The target was aldoketomutase, also known as glyoxalase I, an enzyme that helps detoxify methylglyoxal. The binder was a 118-residue nanobody, numbered here sequentially rather than by an antibody scheme.

Target sequence: MKFLHSMIRVTDVEKSLHFYTELLGLKLLRKKDYPQGRFTLYYLATEEGEPEIEFTHNWDTQEYTQGNNFGHFAFQVDNIYQLCERLEEAGITILRPPRDGHMAFIKDPNGISIELLQAGDALPPSDKWRNRESVGSW

Starting nanobody: QVQLQESGGGLVQPGGSLRLSCAASGSDFILLTMGWYRQVPGKERELVATIGSFGPPKFADSARGRFTISRGNAKNTVYLQMNNLKPEDTAVYYCWSKDLTINKPETWGQGTQVTVSS

Modelled complex:
């Protein structure tokens, strides 16, 4: 058995592609159009051959709800402080700041929760993040 | 395969204006970063401007303030408006594109001549 992908539904494809590719550094592997069904699929991963996130864009759907059971994706990152600074500068709310130099939570443009985990040991304390309060839920 | 078709080049006097167009086909336009390079004979191609589906346009220093770049997503077309043209702007202008999807080559148009002469 091999885990291939998880799927999420997206409304604004450009915003979702920007978030996952330019901001998070994932690669767009392929795109498949299904005009008769009026939807498009996008496949993203950290590298070719890794587990994928599939975007489903239904052309006629403008909104989705998350329900009360939805979880999160998790990504291991090279430097959680640098990534969170870049995300914040891009207007992404840091819901759970990396106070411990190890873990943070954000949401994607569709309301999907994202856990960020520092590769290796937690980074040394940062004055910017050490006492930063959490906001919202994740 | 992406195909690029340029138009709008020609002869213009110094201080004049031209508008270049580049129509793209063979790929999803929202995945393309589009742009313009130019080449003077005997020199390498140099960047003029680029525009993606997200983020601001980028300009070379020689073009900043005089040129604008825009996208017509409904027509799969990128436009370069060139104002206050100078003899130094004389070159072959090439449309260029890069697909966000991995393992796809950059694509170049055939080029359109812009000549600015007094």
């Amino acid at each position: 058995m091999k885990f291939l992908h998880s799927m999420i539904r997206v409304t604004d494809v450009e915003k979702s592609l920007h978030f996952y590719t330019e901001l998070l550094g994932l690669k767009l592997l392929r795109k498949k159009d299904y005009p008769q069904g009026r939807f498009t699929l996008y496949y993203l991963a950290t590298e070719e051959g890794e587990p994928e996130i599939e975007f489903t864009h239904n052309w006629d759907t403008q909104e989705y709800t998350q329900g009360n059971n939805f979880g999160h994706f998790a990504f291991q990152v090279d430097n959680i402080y640098q990534l969170c600074e870049r995300l914040e500068e891009a207007g992404i709310t840091i819901l759970r700041p990396p106070r411990d130099g190890h873990m943070a939570f954000i949401k994607d443009p569709n309301g999907i929760s994202i856990e960020l985990l520092q590769a290796g040991d937690a980074l040394p304390p940062s004055d910017k993040w050490r006492n930063r309060e959490s906001v919202g839920s994740w | 395969q992406v195909q690029l078709q340029e138009s709008g080049g020609g002869l213009v006097q110094p201080g004049g204006s031209l508008r270049l167009s580049c129509a793209a086909s063979g790929s999803d336009f929202i995945l393309l970063t589009m742009g313009w390079y130019r080449q003077v004979p005997g020199k390498e191609r140099e960047l003029v401007a680029t525009i993606g589906s997200f983020g601001p346009p980028k300009f070379a220093d020689s073009a900043r303030g005089r040129f604008t770049i825009s996208r017509g997503n409904a027509k799969n077309t990128v436009y370069l408006q060139m104002n206050n043209l100078k003899p130094e702007d004389t070159a072959v202008y090439y449309c260029w594109s890069k697909d966000l999807t991995i393992n796809k080559p950059e694509t170049w148009g055939q080029g359109t001549q812009v000549t600015v002469s007094s």

The site comprised a target helix bearing Glu14, Lys15, Leu17, His18, Thr21 and Glu22, and neighbouring strand residues including Lys27 to Lys31, Asp33 and Tyr42. Initially, the binder's CDR2 lay against the helix, while CDR1 and CDR3 touched both helix and strand. Every structure and binding outcome described here was computed, not measured. Each candidate was made from, and compared with, the best design so far, called the incumbent.

## Candidate 1: CDR3

T101L/I102V altered Thr101, which grazed target Leu28, Leu29 and Arg30, and Ile102, which packed against target Lys27, Leu29 and Glu48. The variant's predicted affinity was essentially maintained, and the starting design stayed. Leu101 packed against target Leu28 and Arg30, while Val102 kept a backbone hydrogen bond to target Leu28 but lost Glu48. Gain and loss may have cancelled.

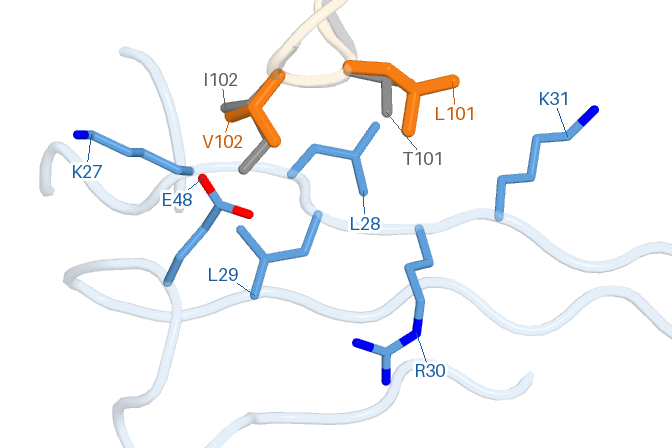
T101L/I102V near target Lys27 to Lys31 and Glu48, with old side chains gray, new ones orange and target residues blue. Dashes in these pictures mark polar contacts in a single prediction; only those that persist from model to model count as bonds in the text.

## Candidate 2: CDR1 and CDR2

I30Y/G52Q replaced Ile30, which rested on target Glu14, and Gly52, which had no steady contact. Following these edits, the complex showed improved predicted binding, and the candidate became the incumbent. Tyr30 kept the packing and added a hydrogen bond to target Tyr42, while Gln52 brushed target His18 and Glu22. The new bond plausibly helped offset packing lost by binder Leu31 and Phe54, although neither edit was tested alone.

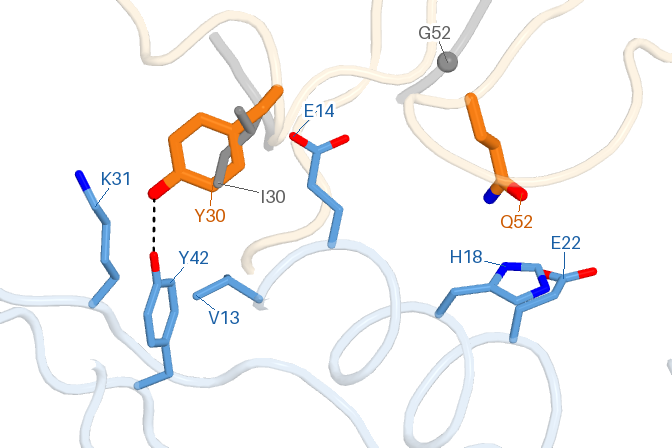
I30Y/G52Q near target Glu14, His18, Glu22 and Tyr42.

## Candidate 3: all three loops

In D28E/G55S/I102P/N103I, the outgoing Asp28 formed a salt bridge with target Lys31, and Gly55 skimmed target His18. Ile102 and Asn103 were hydrogen-bonded to target Leu28 and Glu48, respectively. Bearing these substitutions, the binder was predicted to bind far less strongly and was discarded. No reliable pose emerged. Proline lacks an amide hydrogen and restricts the backbone, so it may have disrupted the pairing with target Leu28.

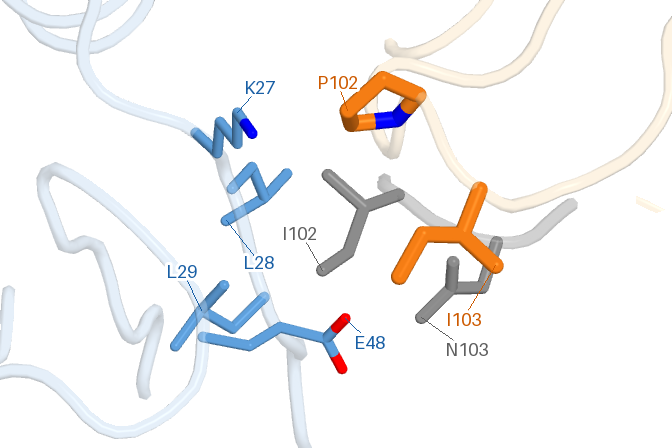
I102P/N103I laid onto the incumbent's pose, near target Lys27 to Leu29 and Glu48.

## Candidate 4: CDR1 and CDR3

D28E/T101L/I102V lengthened the acid facing target Lys31 and revisited Thr101 and Ile102, beside target Leu28. When these edits were introduced, predicted affinity rose, and all three were carried forward. Glu28 kept the salt bridge, and Leu101 and Val102 packed as in candidate 1. Binder Asn103 lost its hydrogen bond, but Gln52 and the Phe54 backbone gained bonds to target His18, as did Ser53 to target Glu14. The CDR3 pair had been neutral earlier, so the gain may have depended on Glu28, the edits from candidate 2, or both.

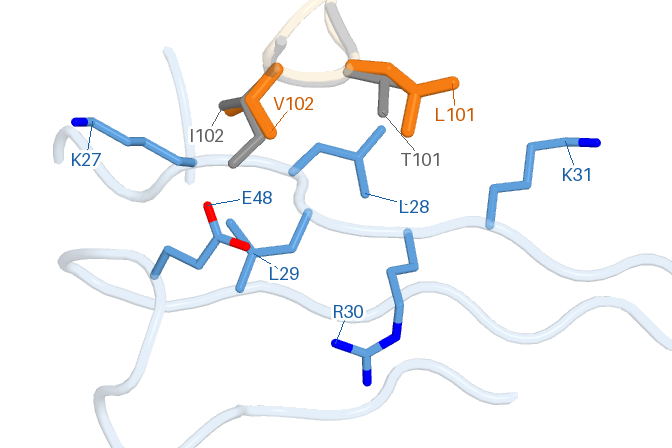
T101L/I102V near target Lys27 to Lys31 and Glu48.

## Candidate 5: CDR2 and CDR3

F54G/N103G removed the side chains of Phe54, which covered target Glu14, Lys15 and His18, and Asn103, now only grazing target Glu48. The variant's computed affinity was roughly maintained, leaving the incumbent in place. Both glycines made little or no contact, but binder Gln52 packed on target His18 and hydrogen-bonded to Thr21, and binder Lys58 packed on target Glu22. These contacts may have compensated for the missing ring.

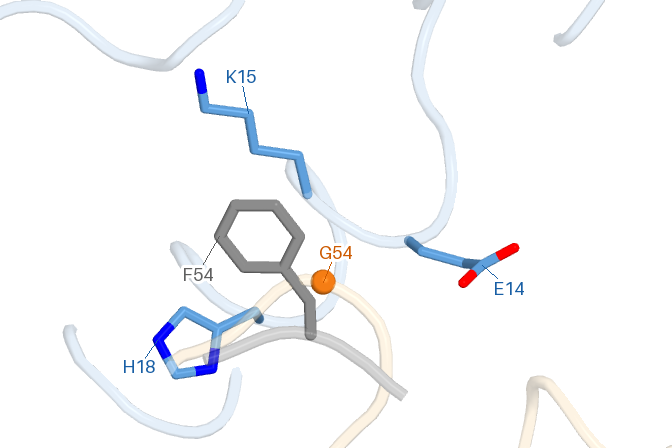
F54G near target Glu14, Lys15 and His18.

## Candidate 6: CDR2 and CDR3

S53D/L100R/L101I/V102I changed Ser53, hydrogen-bonded to target Glu14, and Leu100, seated on target Leu17, Thr21 and Leu28, along with the strand-facing Leu101 and Val102. Following these edits, the complex showed severely impaired predicted binding, and the incumbent stood. Asp53 placed a negative charge beside target Glu14, Arg100 retained only target Leu17, and Ile101 lost target Arg30. Repulsion and poorer nonpolar packing probably outweighed the contact Ile102 regained with target Glu48.

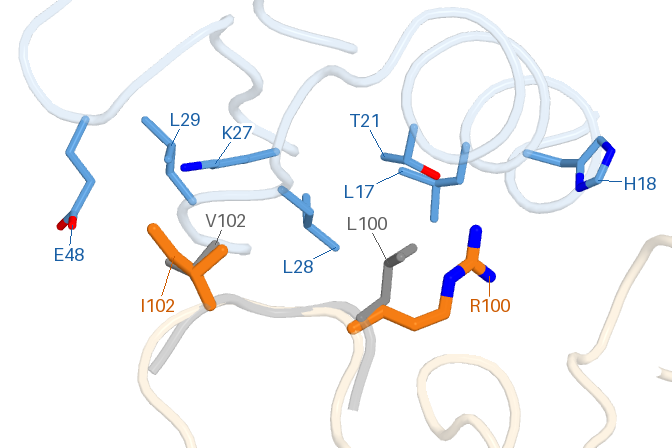
L100R/V102I near target Leu17, Thr21, Lys27 and Leu28.

## Candidate 7: all three loops

E28G/F54K/L100P/L101S replaced Glu28, the partner of target Lys31, Phe54 on the helix, and both leucines touching target Leu28. With these substitutions, the binder was expected to bind much less strongly and was set aside. It could not be placed with confidence. Removing the salt-bridging acid and several nonpolar side chains together probably left too little to anchor it.

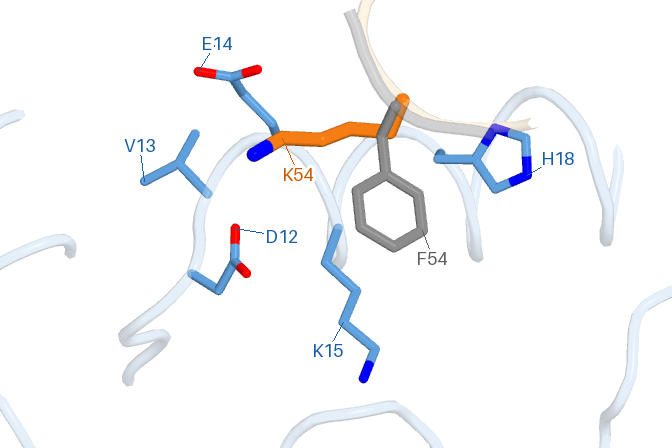
F54K laid onto the incumbent's pose, near target Glu14, Lys15 and His18.

## Candidate 8: CDR3

L100M/V102I exchanged Leu100, on target Leu17, Thr21 and Leu28, and Val102, on target Lys27 and Leu29. With these edits in place, predicted affinity fell, and neither was kept. Met100 touched the same residues and Ile102 added target Glu48, although binder Ser53 lost its bond to target Glu14. The contacts did not clearly explain the decline; methionine's greater flexibility was one possible cost.

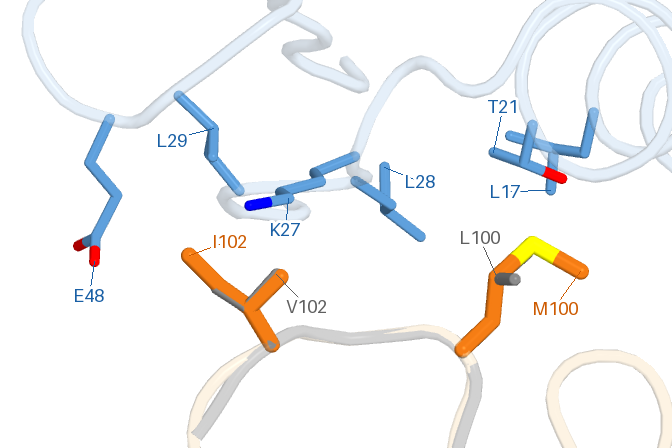
L100M/V102I near target Leu17, Thr21, Lys27 to Leu29 and Glu48.

## Candidate 9: CDR2 and CDR3

F54R/L100K/V102I changed Phe54 over target His18, Leu100 over target Leu17 and Leu28, and Val102 on the strand. The variant's predicted affinity decreased sharply, and the incumbent remained. Arg54 still packed on the helix and Ile102 reached target Glu48, but Lys100 abandoned the nonpolar patch for a salt bridge with target Glu22. Binder Lys58 lost its bridge to that residue, and binder Glu28 its bridge to target Lys31. The new ion pair apparently could not repay these losses.

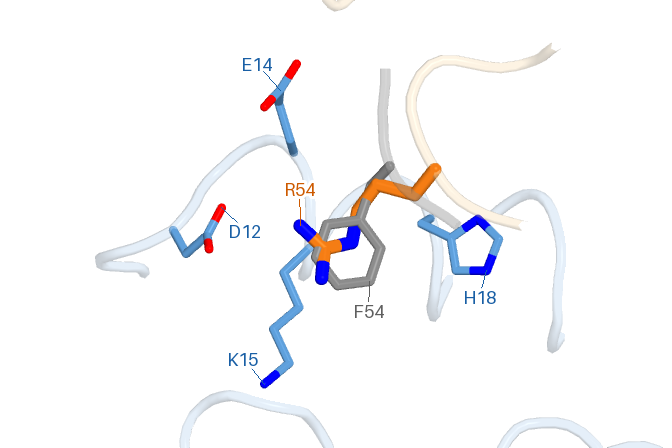
F54R near target Asp12, Glu14, Lys15 and His18.

## Candidate 10: CDR2

F54E/G55T altered Phe54, whose backbone bonded to target His18, and Gly55, which lightly touched the same histidine. Following these edits, modelled binding was greatly impaired, and the candidate was dropped. Thr55 packed on target His18, but Glu54 sat near the acidic target Asp12 and Glu14. Binder Gln52 lost its hydrogen bonds and Glu28 its salt bridge. Charge repulsion was a likely contributor, though crowding by threonine could not be excluded.

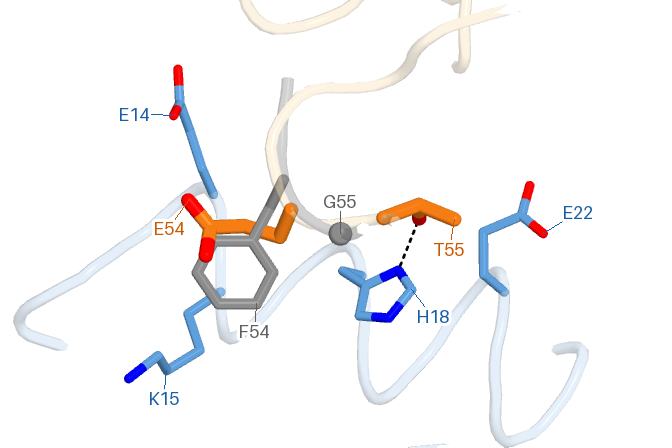
F54E/G55T near target Glu14, Lys15, His18 and Glu22.

## Candidate 11: all three loops

T33I/F54G/L100I/N103G combined the glycine replacements of candidate 5 with edits to Thr33, which had no steady contact, and Leu100, on target Leu17, Thr21 and Leu28. Bearing these substitutions, the binder was predicted to bind more strongly and became the incumbent. Ile100 packed on target Leu17 and Leu28, Ile33 made no lasting contact, and binder Gln52 and Lys58 gained the same contacts as in candidate 5. Because the glycines alone had been neutral, the gain pointed to one or both isoleucines. They may have steadied the loops, but the contacts left this unresolved.

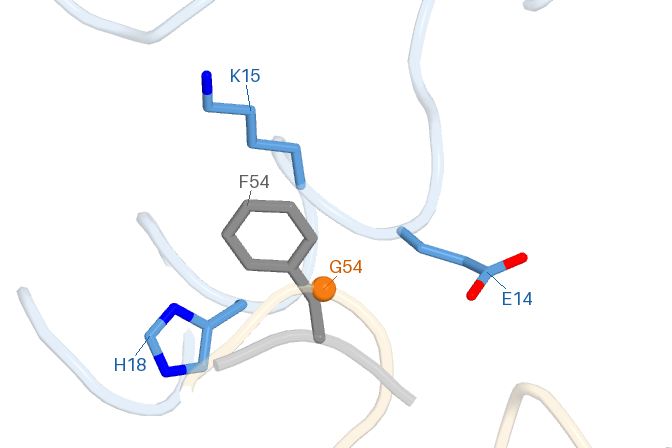
F54G near target Glu14, Lys15 and His18.

## Candidate 12: CDR1 and CDR2

E28Y/L31E/Q52I/S53G replaced Glu28 and Leu31, both against target Lys31, Gln52 on target His18 and Thr21, and Ser53 on target Glu14. When these edits were made, predicted affinity fell steeply, and none was retained. The prediction settled on no dependable arrangement. Tyrosine could not supply the salt bridge, nor isoleucine the side-chain hydrogen bond, which may have loosened both loops.

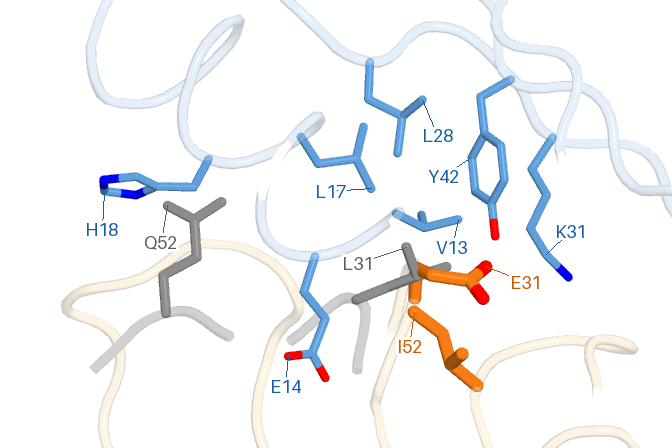
L31E/Q52I near target Glu14, Leu17, His18, Leu28 and Lys31.

## Candidate 13: all three loops

E28D/Y30I/Q52P/V102L changed Glu28 opposite target Lys31, Tyr30 and Gln52, bonded to target Tyr42 and Thr21, and Val102 on target Lys27 and Leu29. The variant's computed affinity decreased greatly, so the incumbent was kept. Asp28 preserved the salt bridge, but Ile30 and Pro52 offered packing without hydrogen bonds. Leu102 kept its backbone bond while trading its strand packing for target Glu48, and binder Lys58 left target Glu22. The losses probably accumulated.

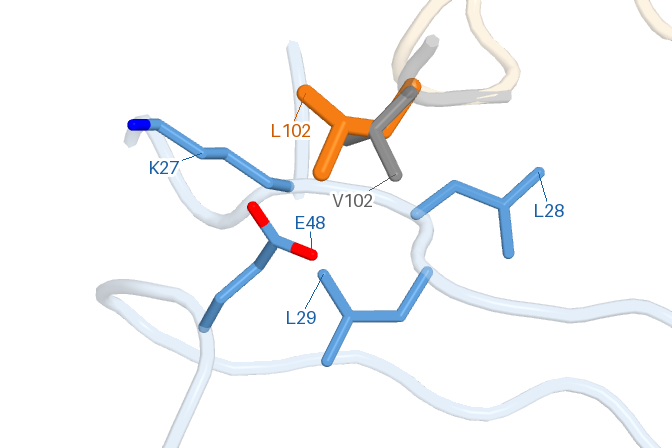
V102L near target Lys27 to Leu29 and Glu48.

## Candidate 14: CDR1 and CDR2

E28A/Y30S/G54S/G55S shortened Glu28 and Tyr30, the partners of target Lys31 and Tyr42, and enlarged both glycines skimming target His18. Following these edits, predicted binding was heavily impaired, and the incumbent held. No trustworthy pose was obtained. Alanine carried no charge and serine lacked tyrosine's reach, so CDR1 may have lost its hold.

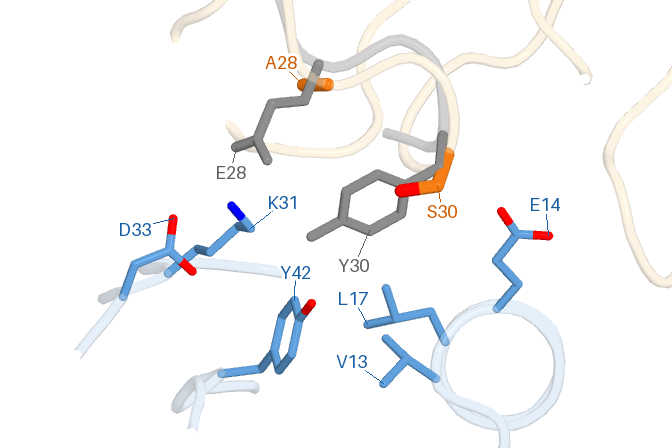
E28A/Y30S near target Glu14, Lys31, Asp33 and Tyr42.

## Candidate 15: CDR2 and CDR3

G54A/L101I modified Gly54, barely in contact with the helix, and Leu101, packed on target Leu28 and Arg30. Bearing these substitutions, the binder was expected to bind less strongly and was not adopted. Ala54 packed on target Glu14 and His18, but binder Gln52 lost its bond to target Thr21 and binder Lys58 its packing on target Glu22. As in candidate 6, Ile101 missed target Arg30. Either a displaced CDR2 or this reduced packing could have been responsible.

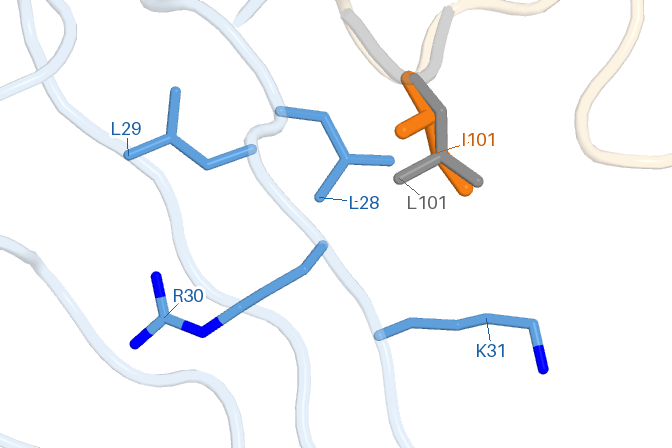
L101I near target Leu28 to Lys31.

## Candidate 16: CDR1 and CDR2

Y30D/S53T/G54N replaced Tyr30, which contacted target Glu14 and Tyr42, and Ser53 and Gly54, both beside target Glu14. Once these edits were introduced, predicted affinity dropped markedly, and the incumbent was unchanged. The binding pose was uncertain. Aspartate removed the aromatic ring and would have brought like charge toward target Glu14, a plausible but unisolated cause.

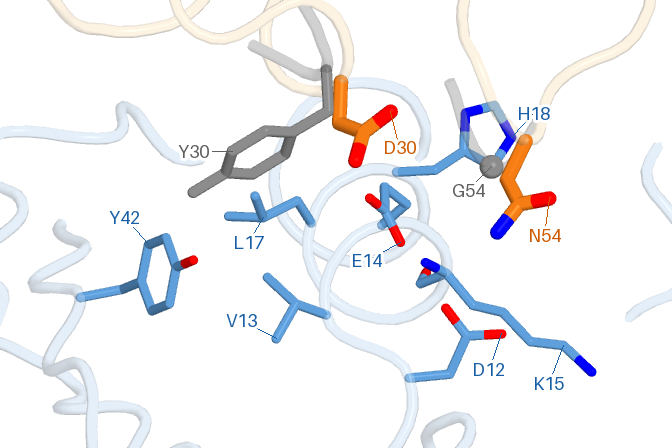
Y30D/G54N near target Asp12, Glu14, His18 and Tyr42.

## What the target favored

Candidate 11 was the best design overall, carrying D28E/I30Y/T33I/G52Q/F54G/L100I/T101L/I102V/N103G. Its interface was modelled with confidence, and its predicted binding was far better than that of the starting design.

Final nanobody: QVQLQESGGGLVQPGGSLRLSCAASGSEFYLLIMGWYRQVPGKERELVATIQSGGPPKFADSARGRFTISRGNAKNTVYLQMNNLKPEDTAVYYCWSKDILVGKPETWGQGTQVTVSS

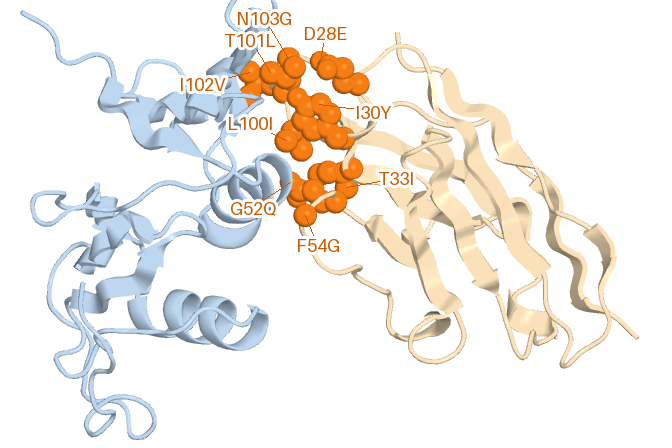
The final complex, with the target pale blue, the binder pale orange and side chains differing from the start as orange spheres.

Because edits always came in groups, preferences at single positions remained inferences. In CDR3, the predictions favored branched nonpolar side chains: isoleucine or leucine at 100 against target Leu17 and Leu28, leucine at 101 reaching target Arg30, and valine at 102, with its backbone bonded to target Leu28.

In CDR1, they favored an acid at 28 paired with target Lys31, supported by binder Leu31, and tyrosine at 30 bonded to target Tyr42. In CDR2, they favored glutamine at 52 against target His18 and Thr21, serine at 53 on target Glu14, and lysine at 58 paired with target Glu22. Binder positions 54 and 103 needed no side chain.

The predictions disfavored designs that placed acids near target Glu14, put a charge at binder position 100, introduced proline into the contacting loops, enlarged binder Gly55, or gave up the salt bridge to target Lys31.